Side-chain variants of a minibinder for a Fictibacillus spore protein

The target was small, acid-soluble spore protein N from Fictibacillus.

Target sequence: MPYHKDKQQAFQAAQQGYEQAIQSSSMLEAGGEEYGSRLKSFNQQKEEALMQIENAMETASEHQRVELDKLKAELLAIESQHPQM

Starting binder sequence: PVTDKDVAEMIDKLTKLVTAFVKKNAPGLSDRNQEATAKEIMQKIRTELIAAADLMDELEAAQ

Computed backbone of the complex, before any changes:
């Protein structure tokens, strides 16, 4: 049925957005001349991932919600390591 | 019903098994590509495991 498939698609999109943000954050650890541009890219991908997570929360099962909370907490922890200016 | 602890423990175990599976069966990939492959596999497994936990809860509730 489309309803349960929509729920699964939203959960997968949140996972994919999370992984994109994590991949972008690994570039910050390298540092260098492009740190400012990389930080801007990370912040954009982080905000998109957080939006996808919140969207998935709207239809999440209890088990999905537990996983989504973990993804959100990990993104916020990375953000605290690389504060925006 | 399936508990959040049981799901978390299974995800942890499956992550270790998938990581070992990729290392054994794709030793020619770099460490980075092995890790990326394992993460992609785990995205799919996590989705299906959680769906299975939901199904198990629904079937038990129908008893």
């Amino acid at each position: 049925m489309p309803y349960h498939k929509d729920k699964q698609q939203a959960f997968q999109a949140a996972q994919q957005g999370y992984e994109q943000a994590i991949q972008s954050s690994s570039m910050l650890e390298a540092g260098g001349e492009e740190y400012g541009s990389r930080l801007k890219s990370f912040n954009q991908q982080k905000e998109e991932a957080l939006m996808q997570i919140e969207n998935a929360m709207e239809t999440a099962s209890e088990h999905q919600r537990v996983e989504l909370d973990k993804l959100k907490a990990e993104l916020l922890a990375i953000e605290s390591q690389h504060p925006q200016m | 019903p399936v508990t959040d602890k049981d799901v978390a423990e299974m995800i942890d175990k499956l992550t270790k098994l998938v990581t070992a599976f990729v290392k054994k069966n794709a030793p020619g990939l770099s460490d980075r590509n092995q890790e990326a492959t394992a993460k992609e596999i785990m995205q799919k497994i996590r989705t299906e495991l959680i769906a299975a936990a939901d199904l198990m809860d629904e079937l038990e509730a129908a008893q």

All structures and effects on binding described here were computed, and none was measured.

The first variant, Q43S, ranked higher than the starting design and became the running best. In the binder's second helix, Gln43 had made a backbone hydrogen bond to target Gln15. Serine kept it and added a bond to target Gln12, suggesting that a short polar side chain fitted well against this target helix.

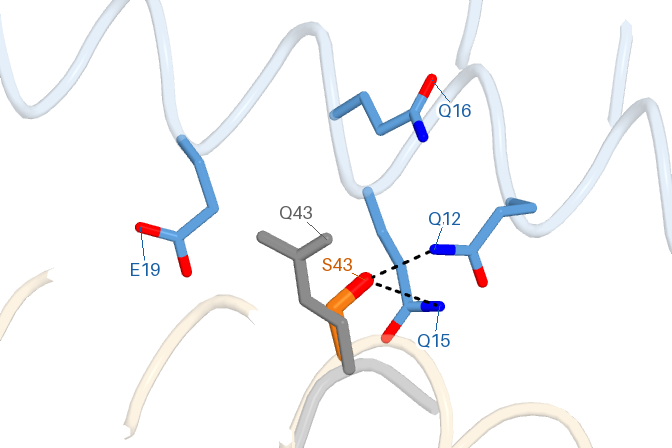
Q43S, with the old side chain in gray, the new one in orange and target Gln12, Gln15, Gln16 and Glu19 in blue. These views use one predicted model apiece and draw its polar contacts as dashes; the text follows the consensus of the predictions, so the two can differ.

R46T+D57N ranked far lower and was discarded. In the second helix, binder Arg46 had formed a salt bridge with target Glu67 and a hydrogen bond with target Gln15, while binder Asp57 had bonded to target His63. With both charges removed, the binder could not be placed reliably.

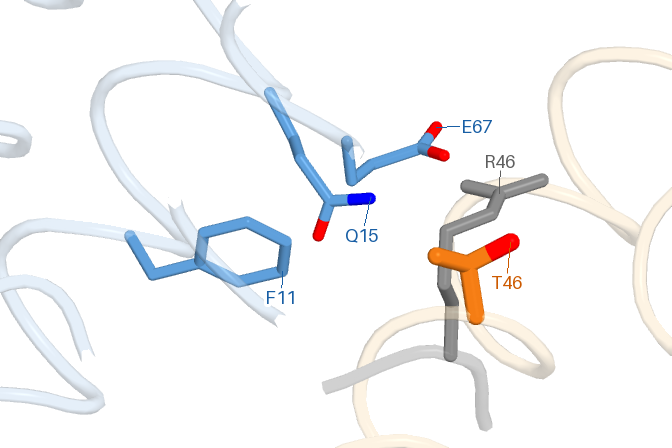
R46T beside target Phe11, Gln15 and Glu67.

E40I left the ranking essentially unchanged and was not adopted. Binder Glu40, in the second helix, had lacked a stable partner, whereas isoleucine lay against target Glu19 and Gln23. The binder shifted, gaining packing through its Val7 and Ile11 but losing hydrogen bonds from its Ser43 and Thr47. These changes may have offset one another.

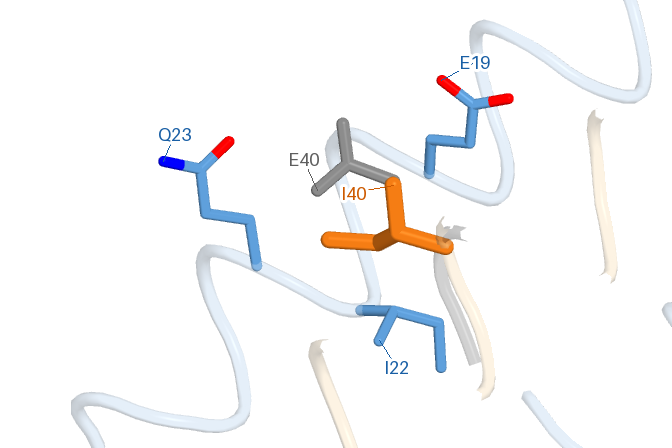
E40I near target Glu19, Ile22 and Gln23, with the old binder superimposed on the new pose.

With A8Y+E48F, the modelled interface deteriorated. In the binder's first helix, Ala8 had only grazed target Lys70; tyrosine rested against target Val66 and Lys70 and hydrogen-bonded to Glu67. Binder Phe48 found no lasting partner where glutamate had brushed target Gln8. The pose moved, and binder Ser43 and Arg46 lost bonds to the target's glutamines, although Ser43 gained one to target Glu19. Neither mutation was kept.

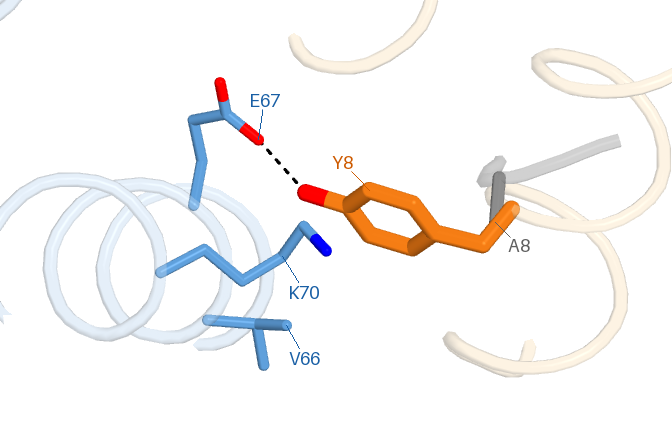
A8Y beside target Val66, Glu67 and Lys70.

D4E ranked level with the running best and was set aside. The longer acid in the first helix preserved the hydrogen bond to target His63 and added packing against His63 and Val66. Binder Val2, however, lost its backbone bond to that histidine, perhaps cancelling any benefit.

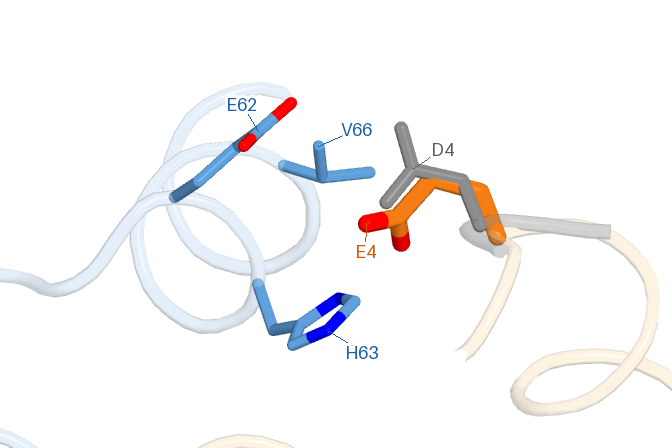
D4E beside target Glu62, His63 and Val66.

R46T alone underperformed in silico, so the running best still carried only Q43S. No dependable pose emerged. Threonine is short and uncharged, and at this stage the binder apparently relied on arginine's reach to target Gln15 and Glu67. The larger fall with R46T+D57N suggested that D57N had done additional harm.

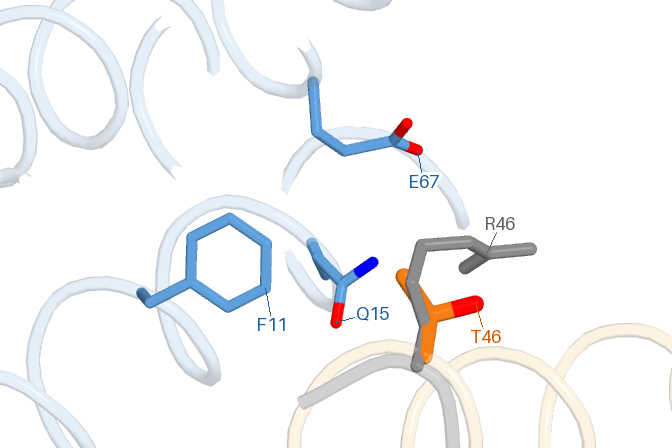
R46T with target Phe11, Gln15 and Glu67.

I11Q+E40I improved the modelled interface, and both mutations were carried forward. In the first helix, binder Ile11 had scarcely reached target Glu67; glutamine, whose amide can both donate and accept hydrogen bonds, engaged target Glu67 and Lys70. Binder Ile40 settled against target Glu19. The pose shifted, bringing binder Arg32 and Asn33 to target Ser26 and binder Lys39 to target Ile22, at the expense of earlier bonds from binder Ser43 and Arg46. Because E40I alone had been neutral, the gain probably came from I11Q, by itself or in concert with it.

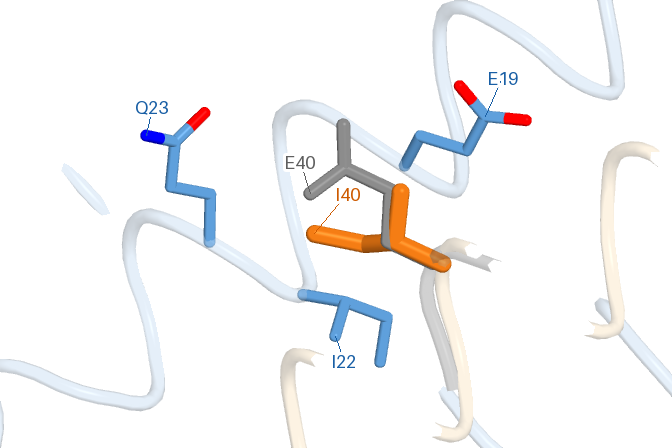
E40I near target Glu19, Ile22 and Gln23, with the previous binder overlaid on the new pose.

V2S+S43Y ranked far below the new running best and was dropped. Binder Val2, in the opening loop, had met target His63 through packing and a backbone bond. Binder Ser43 had been nestled against target Tyr18 and Glu19, bonding to Gln15 and Glu19. An aromatic ring may have been too large there, but the variant's pose was uncertain and the loss of valine could also have mattered.

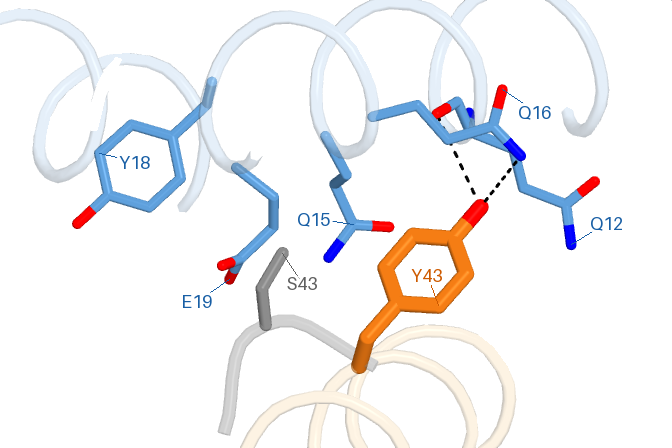
S43Y among target Gln12, Gln15, Tyr18 and Glu19.

A36G+E58A also ranked lower, though less severely, and was not kept. Both sites lay in the second helix, where binder Ala36 had lightly touched target Ile22 and Ser26, and binder Glu58 target Tyr3 and Lys7. Only the faint contact with Ile22 survived. Such marginal contacts explained little, although glycine may have destabilized the helix.

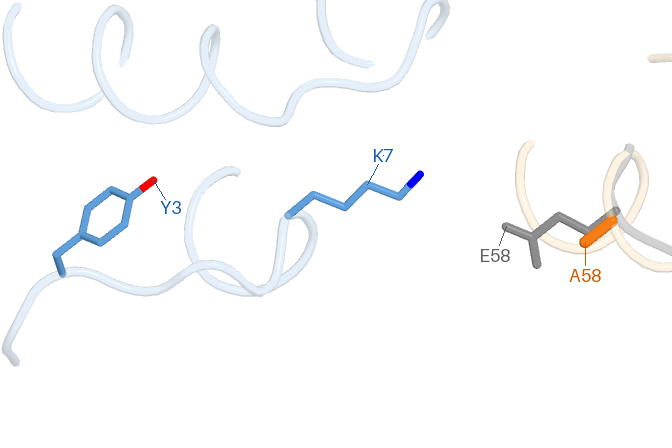
E58A near target Tyr3 and Lys7.

K39L outperformed the running best in silico and replaced it. In the second helix, binder Lys39 had lain against target Ile22 and formed a salt bridge with Glu74. Leucine retained only the Ile22 contact, plausibly offering a better match for that hydrophobic side chain. Binder Arg46 took over the bridge to target Glu74, and binder Arg32 and Asp54 gained packing, while binder Asn33 and Thr47 gave up contacts.

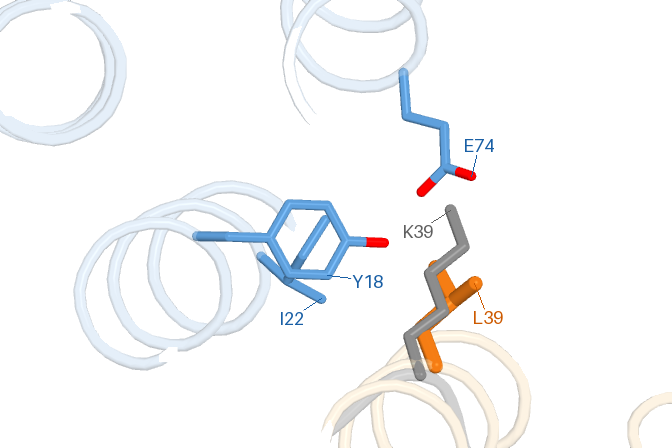
K39L beside target Tyr18, Ile22 and Glu74.

The modelled interface deteriorated sharply with A53T, which was rejected. At this site late in the second helix, alanine and threonine both packed against target His63, but neighboring binder Asp54 ceased to do so. The modest contact change did not fully explain the fall. Threonine's branched side chain may have crowded the histidine or suited the helix poorly.

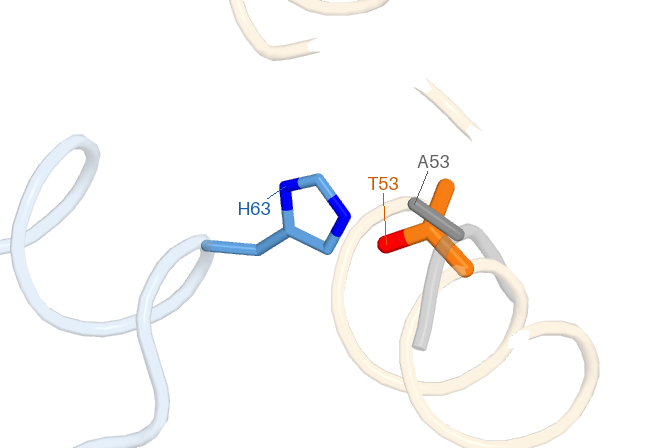
A53T beside target His63.

V2S+D54H underperformed heavily in silico and was abandoned. Binder Val2 and Asp54 had both leaned on target His63, and the aspartate had hydrogen-bonded to target Ser61. A bulkier histidine might not reproduce that bond, but no trustworthy pose was available to check. V2S had now appeared in two steep declines without being tested alone.

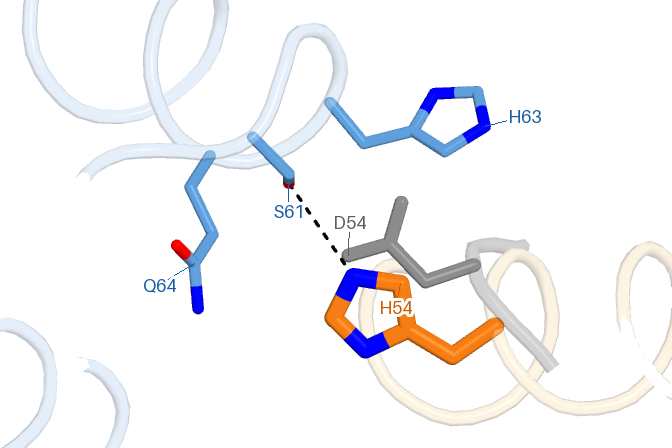
D54H near target Ser61, His63 and Gln64.

Q11Y+A53S likewise ranked much lower, leaving the running best unchanged. Binder Tyr11 made no consistent contact where glutamine had bonded to target Glu67 and Lys70. Binder Ser53 still met target His63, but binder Val2 and Asp4 lost contacts with it. Either the missing amide or the added polarity beside the histidine could have been responsible.

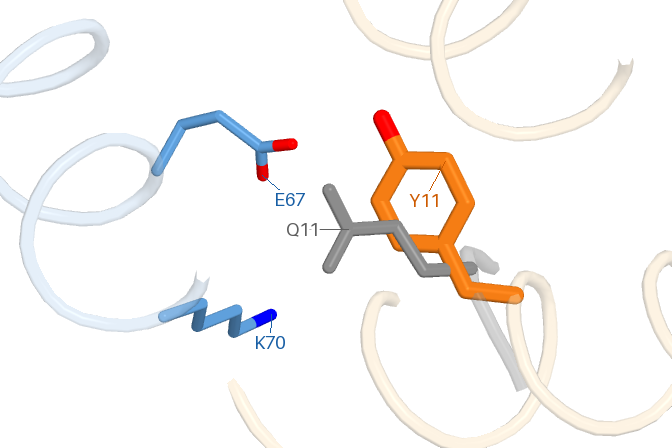
Q11Y near target Glu67 and Lys70.

R46Q lowered the ranking and was not retained. Glutamine still lay against target Glu67 but could not form arginine's salt bridges with Glu67 and Glu74, and binder Asp54 lost its packing against target His63. Nothing appeared to compensate for these losses.

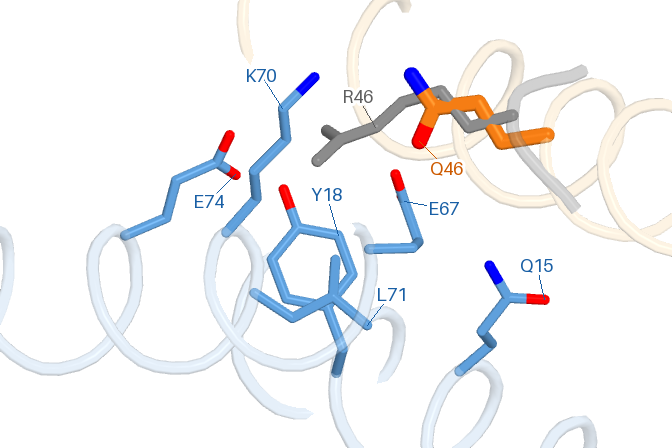
R46Q among target Tyr18, Glu67, Lys70 and Glu74.

N33R+R46T ranked higher and became the running best. Binder Thr46 kept the packing against target Glu67 without the salt bridges. Earlier in the second helix, binder Asn33 had skimmed target Ser26, whereas Arg33 lay near target Arg38, normally an unfavorable pairing of like charges. Packing against target His63 passed from binder Val2, Ala53 and Asp54 to binder Val7. These contacts did not readily explain the gain, and neither mutation could be credited alone. Threonine's earlier cost may have been relieved by N33R or by the mutations adopted in between.

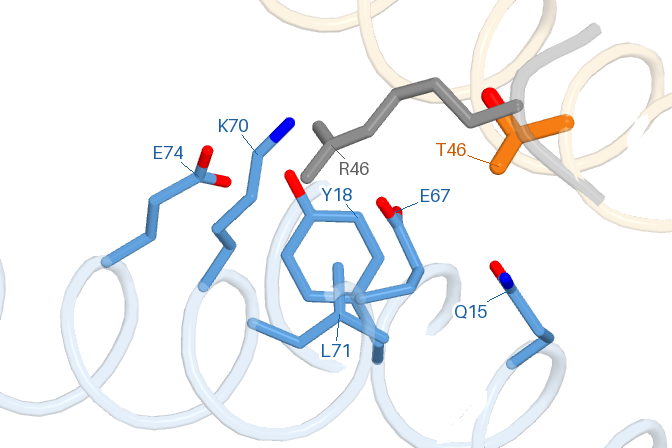
R46T among target Tyr18, Glu67, Lys70 and Glu74.

V7G fell far down the ranking and was discarded. Binder Val7 had rested against target His63 from the first helix, and with glycine there the complex had no well-defined arrangement. Lost packing and a more flexible helix were both plausible causes.

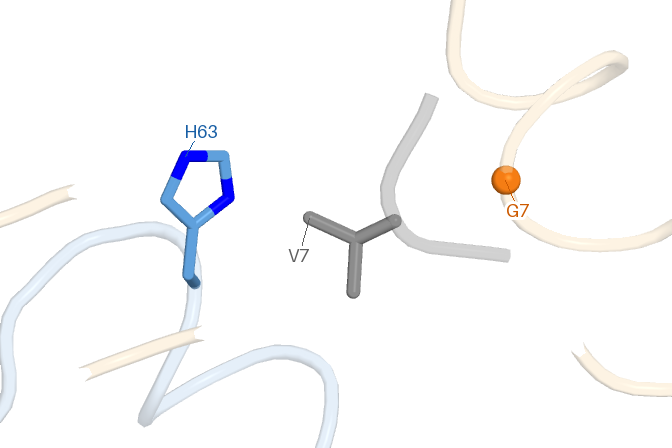
V7G near target His63, with the variant superimposed on the earlier design's pose.

The best design overall therefore carried I11Q+N33R+K39L+E40I+Q43S+R46T. It ranked far higher than the start, and its interface was predicted with confidence.

Final binder sequence: PVTDKDVAEMQDKLTKLVTAFVKKNAPGLSDRRQEATALIIMSKITTELIAAADLMDELEAAQ

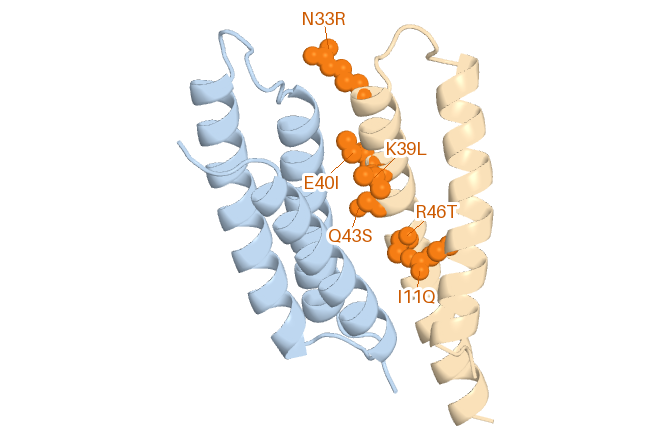
The final complex, with the target in pale blue, the binder in pale orange and side chains that differ from the start as orange spheres.

Taken together, the predictions favored a binder that surrounded target His63, with packing from binder Val7 and Ile50 and hydrogen bonds from binder Asp4 and the Val2 backbone. Nearby, they favored binder Asp54 bonding to target Ser61, a small alanine at binder position 53, and glutamine at position 11 to engage target Glu67 and Lys70. Along the second helix, they favored hydrophobic Leu39 against target Ile22 and small, polar Ser43 against target Gln15 and Glu19. Binder Ile40 added packing but was neutral alone, while binder Lys44 paired with target Glu19 and binder Thr47 covered target Phe11.

Binder position 46 depended on context: arginine ranked above its single replacements, yet threonine served in the best combination. The predictions disfavored glycine at binder position 7 and threonine at 53. Aromatic residues at 8, 11, 43 and 48, serine at 2, glycine at 36, histidine at 54 and asparagine at 57 also merited caution, although each ranked lower only as part of a pair.